The binder covers a patch of strands and adjoining loops on exosome complex component CSL4 homolog (exos-1) from Caenorhabditis elegans, a surface that mixes hydrophobic and charged side chains.

The target sequence is: MLAETLVAPGDKVLDAIGEYRMGKGLYEANRRIFASVAGFVNVYGFRDKSDNLVQVIEVRRSEDQLDNELLPFHGAIVTAKVMAVGLRFAKCDIISIGDKVYKKRFSALLPKKKLRPLEPELSEPFKNFVRPNDYILAKVCEDAEIKDKFVLSIAEDELGVVLCRGRFGEPMQKVDWNTVVSTRTGKTEPRKMAKVPQKCTLPTQSVA

The starting antibody Fv is: VH: EVQLVQSGAEVKKPGESLKISCKASGYSFTSYYIGWVRQMPGKGLEWMGIIYPGESDTNYAGKFKDQVTISADKSISTAYLQWSSLKASDTAMYYCARFREQHWSYFDYWGQGTLVTVSS VL: DIQMTQSPSSLSASVGDRVTITCRASQDISSYLNWYQQKPGKAPKLLIYAASSLEEGVPSRFSGSGSGTDFTFTISSLQPEDIATYYCQQEYETPYTFGQGTKVEIK

Modelled complex:
């Protein structure tokens, strides 16, 4: 596997750039791609605004490049943890994108208007949809009023809560798209559940 | 600078209506919440409710829901707390405060308070 | 609603003493806790947000710590101007409830 290969300056990494975008620590000579620094070959990807997979190849030094992860981008499907629930926004940390767990967390907001296709009234409490410590599958989007933070949406049926716990820390089981039940008490709670289970990466998984 | 200036003290009788005001200046009125906090004589602070003037959205603590009305007038950057029929138990100091809701949330600027006395 | 319980309800201390106030939440509120100071006859003033972050302009003798359900507010060296009632407030979920307050006096 090309990724994680140790290289020195001047080592050939690729015979041609191909489908990759050239990242840091590389240079092109005679249509071949060489390492410009000592380090490890790293390949990472993201989807652009047109939903095209873009793959970047780079050489990174151990400490300097290990934490340089792909930022959440518009249209990306991420897993986030709900940290607090406000009046117009839930405060979230993005923990993973696709099947990759981030080494650091990215702060994000989940606006109330992004909980459903039709915006809920302010009197409808956020707790009917998400609660603190829930894990959600969400889409990164843009908001005209929020320009300096990542913004999330769970409005699509495929998006919503994927893991939640009750007041005693117990696992909650999905009953349907809008209801979970306590494994301990048998009592139900409302949630906006992800309608179809998708693979998601939770913070209990290691990042290699 | 950010200021919240509240209307003056009120002395009222039970059954009368009252509307007290909180005029904001020094910031974009429609970009922050205004909250109301009650302090009964010799007691602690009670969160009453909050309004987002940009969309006129309100949220009330359960004990104050249907007891008071919180409103705002964007054209004069003023929030209001209103009773249709005062009770003696409404005697208290009422503060307005700007509530910042971003990554961390708190009341960052407070009005000077409006003392409301309701006695027969 | 999340109940916030402060201890003690009042205290007297000498100038220079270390003062400690605790605040306990009825459920896990992570670090979403604020501390306010209310001097006699005045409106409240924010001192600490996010359990431990000092608001700009607040003296460094004030500090906060904790997460989850148990929180501590400390004045490292009590000054005469610190006579006030101190309130914790959770901002984890509405209604954003206050503790009952802790009155601090100089003796």

Binder residues are marked heavy or light, and numbering runs sequentially along each chain. None of these antibodies has been made or assayed, so all structures and binding effects are predictions.

What happens when the starting design takes heavy p.Glu55Asp, p.Thr58Trp and p.His103Asn together? The mutant ranks worse, and the start remains the parent sequence. The mutations shorten an acid and add a bulky ring in CDR-H2, while an amide replaces a ring in CDR-H3. Neither design can be placed reliably on the target, so contacts cannot explain the drop.

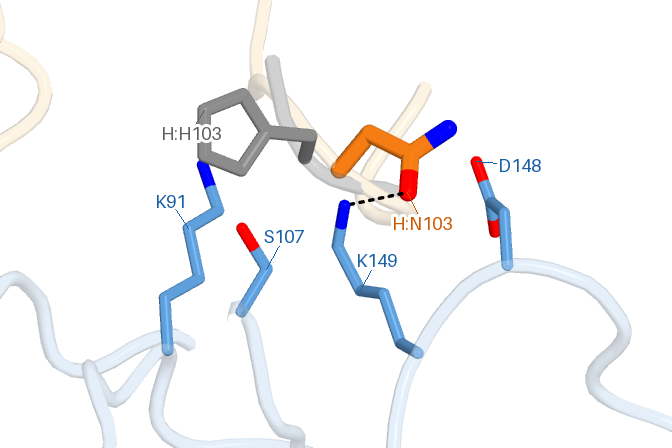
Heavy p.His103Asn is shown with the old side chain gray, the new one orange, and target Lys91, Ser107, Asp148 and Lys149 blue. In every panel, a dashed line is a polar contact in that particular model; the text goes by what most predictions agree on, which may be fewer bonds.

How do heavy p.Asp57Tyr and p.Asn59Ala fare? The pair is predicted to be harmful. It makes CDR-H2 less polar, but the binding geometry is uncertain before and after, and neither mutation can be singled out.

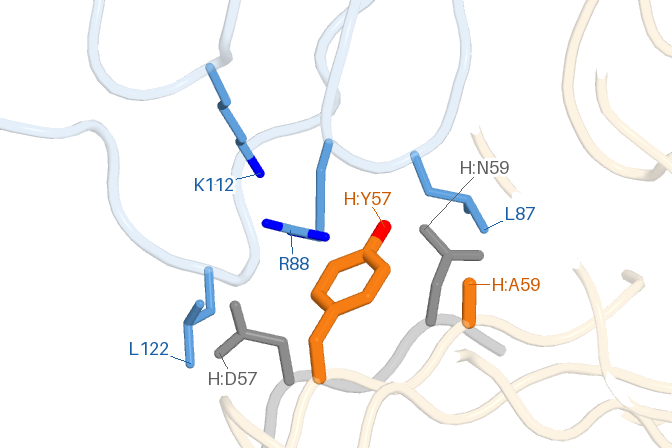
Heavy p.Asp57Tyr and p.Asn59Ala appear with target Leu87, Arg88, Lys112 and Leu122.

What about heavy p.Glu55Ser and p.Asp57Phe with light p.Tyr32Phe? This mutant is inferior by the score. CDR-H2 gives up two acids and CDR-L1 a hydroxyl. Lost attraction to the target's basic residues is a possible cause, though no dependable structure supports it.

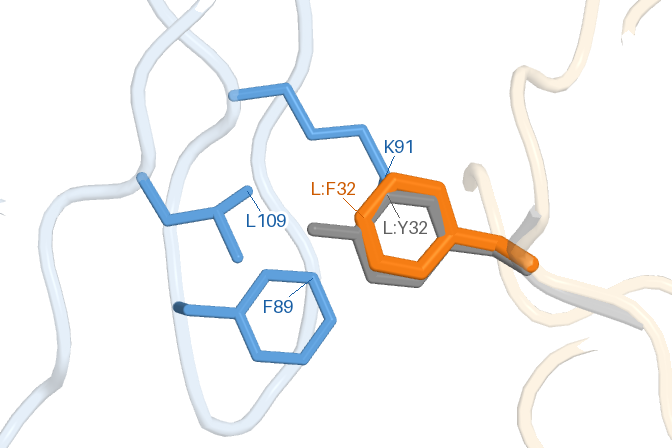
Light p.Tyr32Phe is drawn with target Phe89, Lys91 and Leu109, the old binder overlaid on the new pose.

Where does combining heavy p.Glu55Asp, p.Arg100Tyr and p.Trp104Tyr lead? The mutant ranks better and becomes the parent sequence. The antibody now has a well-defined placement, in which heavy Asp55 of CDR-H2 forms a salt bridge with target Arg88. In CDR-H3, heavy Tyr100 makes no lasting target contact, and heavy Tyr104 only grazes target Lys91. Removing an arginine may ease the approach to a patch bearing positive charges, but the credit belongs to the set: the same aspartate also appears in the first mutant, which ranks worse.

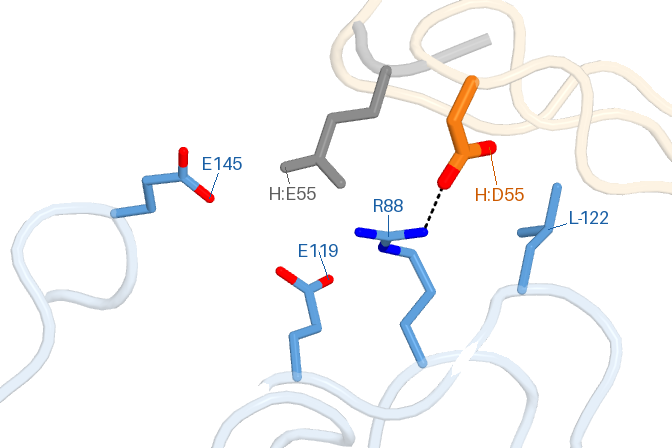
Heavy p.Glu55Asp is shown with target Arg88, Glu119, Leu122 and Glu145.

What follows from heavy p.Glu101Met and p.His103Ser in CDR-H3? They are predicted to be very harmful. In the parent sequence, heavy Glu101 lies against target Gly86, Leu87 and Phe89 and hydrogen-bonds to the backbone of Leu87 and Arg88. Heavy His103 rests on target Lys91 and Ser107, with a hydrogen bond to the latter. Methionine lacks the carboxylate and serine has little packing surface, so either may explain why the mutant has no clear placement.

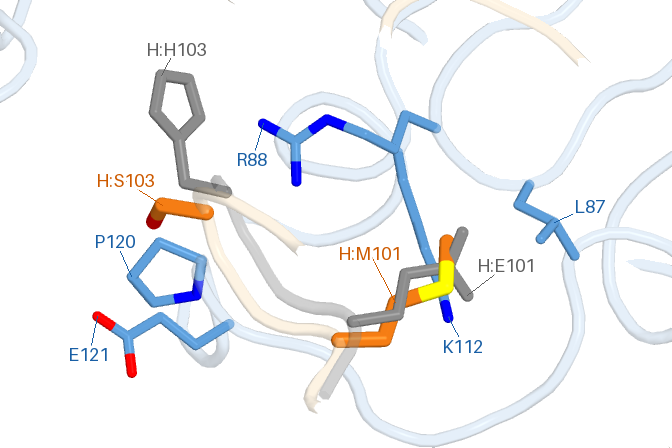
Heavy p.Glu101Met and p.His103Ser appear with target Leu87, Arg88, Lys112 and Glu121, the old binder overlaid on the new pose.

How does heavy p.Asp55Tyr do on its own? It ranks far worse. A neutral ring cannot keep the salt bridge to target Arg88, and the modelled complex becomes uncertain. This suggests that the parent sequence relies on that charge pair, although tyrosine's bulk could also contribute.

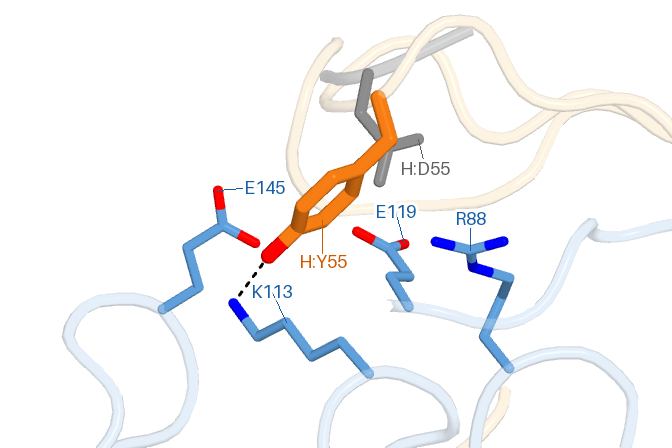
Heavy p.Asp55Tyr is drawn with target Arg88, Lys113, Glu119 and Glu145, the old binder superimposed on the new pose.

What if two aromatic rings enter through heavy p.Glu101Tyr and light p.Ser30Phe? By the score, the result is far inferior. Light Ser30 in CDR-L1 only brushes target Met83, whereas heavy Glu101 bonds to the target's loop backbone. The mutant has no reliable geometry. Loss of the glutamate is the likelier cause, but the pairing leaves that unproven.

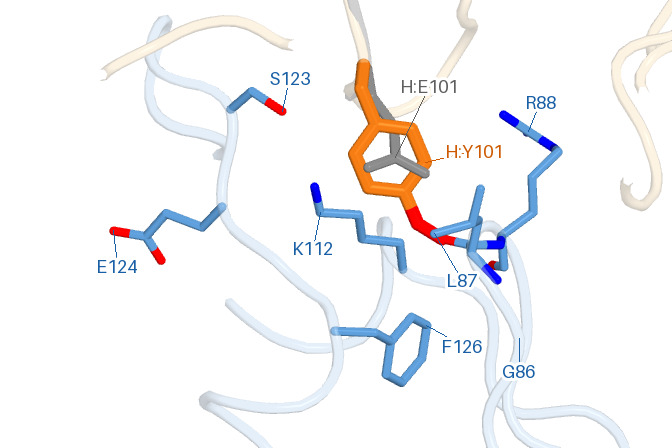
Heavy p.Glu101Tyr appears with target residues including Gly86, Leu87 and Arg88, the old binder overlaid on the new pose.

What comes of enlarging two rings with heavy p.Tyr33Trp and p.His103Tyr? The mutant is far superior by the score and takes over as the parent sequence. In CDR-H1, heavy Trp33 covers target Leu87 and Arg88, as the tyrosine does before it. Heavy Tyr103 still lies against target Lys91 and Ser107, and also reaches Leu109 and Lys149. It trades the hydrogen bond to target Ser107 for one to Asp93 and adds a backbone hydrogen bond to Lys91. Heavy Glu101 also settles against target Arg88. The longer, hydroxyl-tipped ring plausibly spans the strands better, though the tryptophan may share in the gain.

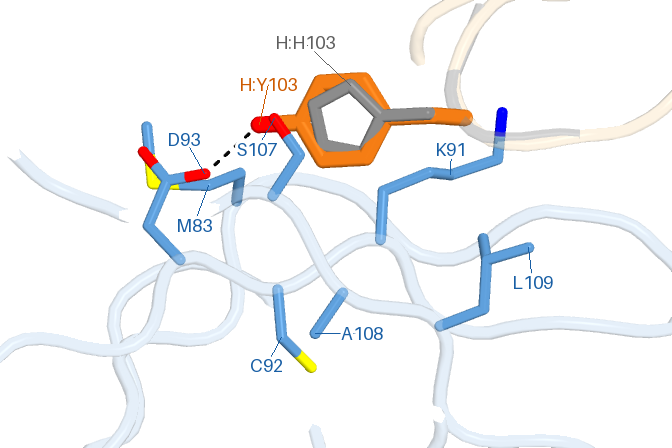
Heavy p.His103Tyr is shown with target residues including Lys91, Asp93, Ser107 and Leu109.

Does heavy p.Asn59Val in CDR-H2 change the ranking? It is predicted to be harmless, ranking about the same, and is not carried forward. Both side chains touch target Leu87, so the amide seems dispensable. Heavy Tyr103 loses its contact with target Leu109 at no evident net cost.

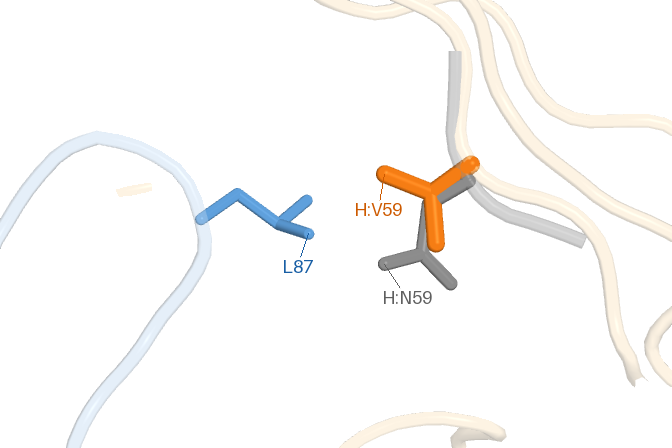
Heavy p.Asn59Val is drawn beside target Leu87.

What does reversing a charge with heavy p.Glu101Arg do? The mutant ranks far worse. Glutamate accepts hydrogen bonds from the backbone of target Leu87 and Arg88 while nestling against both and Phe89. Arginine is a donor and would bring positive charge toward target Arg88, which may be why no trustworthy placement remains. Together with the methionine and tyrosine mutants, this points to a need for the carboxylate.

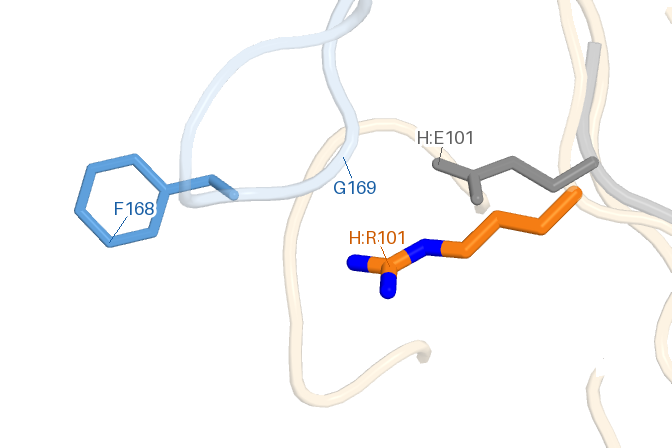
Heavy p.Glu101Arg appears with target Phe168 and Gly169, the old binder superimposed on the new pose.

How does CDR-H3 respond to heavy p.Tyr100Glu? The mutation is predicted to be very harmful. Heavy Tyr100 has no consistent contact with the target, yet the mutant loses its defined placement, so direct contacts do not explain the result. The ring may support the loop's shape, or a second acid beside heavy Glu101 may disturb it.

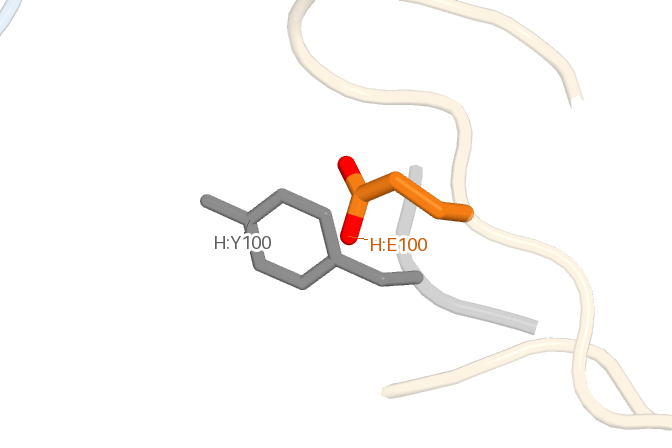
Heavy p.Tyr100Glu is shown with no target residue near enough to draw.

What is the effect of heavy p.Gln102Tyr in the same loop? It is inferior by the score. Heavy Gln102 makes a backbone hydrogen bond to target Lys91 and leans on Leu109. Tyrosine gives up both and bonds to the backbone of target Glu145, perhaps because the rigid ring fits poorly beside the strands and turns elsewhere.

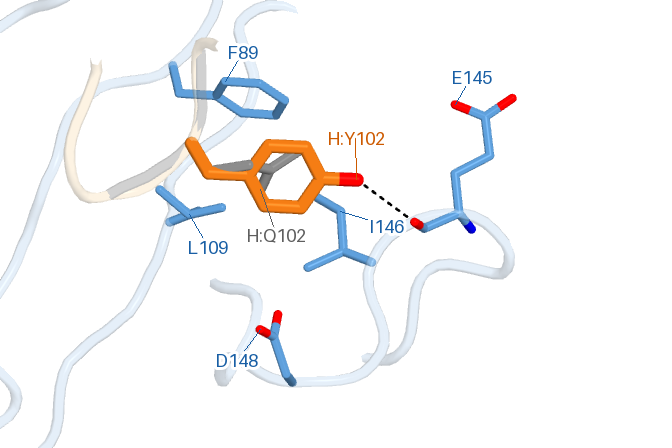
Heavy p.Gln102Tyr is drawn with target Phe89, Leu109, Glu145, Ile146 and Asp148.

And what of heavy p.Gln102Ser? It is predicted to be helpful and joins the parent sequence. Serine lacks the glutamine's backbone hydrogen bond and only skims target Lys91, Leu109 and Lys149, while heavy Tyr103 loses touch with target Leu109. Heavy Glu101, however, gains a hydrogen bond to the backbone of target Phe89. A small residue may let its neighbour seat better, which would also fit the drop with tyrosine.

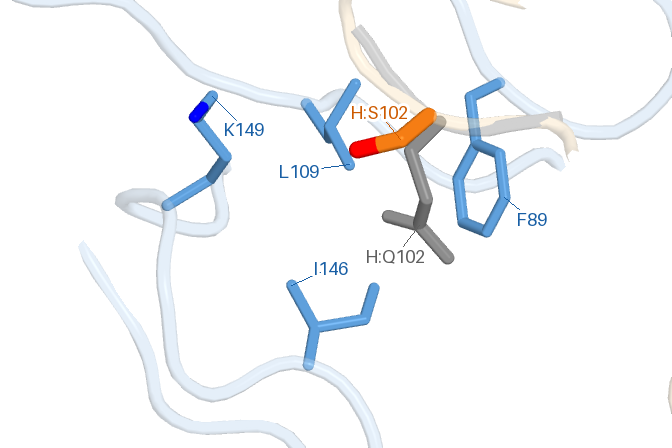
Heavy p.Gln102Ser appears with target Phe89, Leu109, Ile146 and Lys149.

How does heavy p.Tyr103Gln compare? It ranks worse, so tyrosine stays. Glutamine keeps the contact with target Ser107 and hydrogen-bonds to the backbone of Cys92 and Ala108. It forfeits the bonds to target Lys91 and Asp93 and the packing against Lys91 and Lys149. Elsewhere, heavy Asp57 gains a salt bridge with target Arg88, while heavy Asp55 comes near the like-charged target Glu121. The new polar bonds apparently fail to offset that repulsion and the loss of a broad ring.

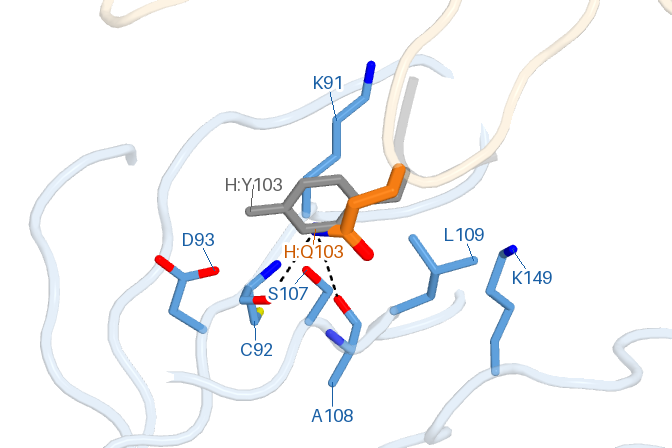
Heavy p.Tyr103Gln is shown with target residues including Lys91, Cys92, Asp93, Ser107 and Ala108.

The best design overall carries heavy p.Tyr33Trp, p.Glu55Asp, p.Arg100Tyr, p.Gln102Ser, p.His103Tyr and p.Trp104Tyr. It ranks far better than the start, and its interface is predicted with confidence.

Its sequence is: VH: EVQLVQSGAEVKKPGESLKISCKASGYSFTSYWIGWVRQMPGKGLEWMGIIYPGDSDTNYAGKFKDQVTISADKSISTAYLQWSSLKASDTAMYYCARFYESYYSYFDYWGQGTLVTVSS VL: DIQMTQSPSSLSASVGDRVTITCRASQDISSYLNWYQQKPGKAPKLLIYAASSLEEGVPSRFSGSGSGTDFTFTISSLQPEDIATYYCQQEYETPYTFGQGTKVEIK

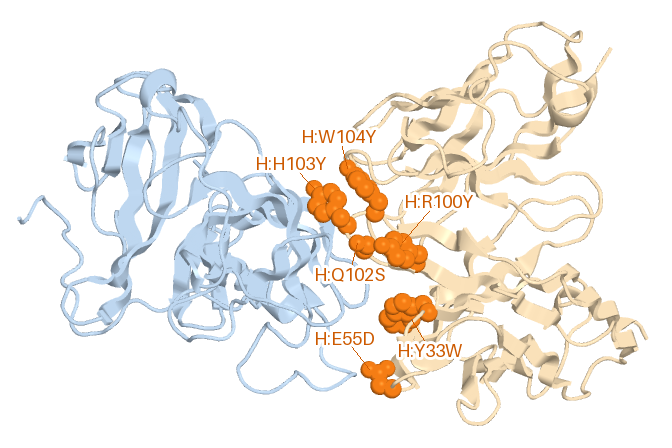
The whole final complex shows the target in pale blue and the binder in pale orange, with side chains that differ from the start as orange spheres.

Against this target, the predictions favor a binder that holds both the loop around Leu87 and Arg88 and the neighbouring strands. At the loop, they favor glutamate at heavy 101 to accept backbone hydrogen bonds and aspartate at heavy 55 to pair with target Arg88. Heavy Trp33 covers both loop residues, heavy Tyr52 flanks the arginine, and heavy Ile50 and Phe99 join light Thr94 and Tyr96 around the leucine. Heavy 59 takes asparagine or valine about equally well.

On the strands, the predictions favor tyrosine at heavy 103, which lies against the target's lysines and bonds to its Asp93. Target Lys91 also meets light Glu91 in a salt bridge, heavy Ser105 in a hydrogen bond and light Tyr32 through packing, though no mutant isolates these contacts. Within CDR-H3, a small residue is preferred at heavy 102 and tyrosine at heavy 100. The changes to avoid are replacing the acids at heavy 55 and 101, putting an acid at heavy 100, placing a bulky ring at heavy 102, and giving up the ring at heavy 103.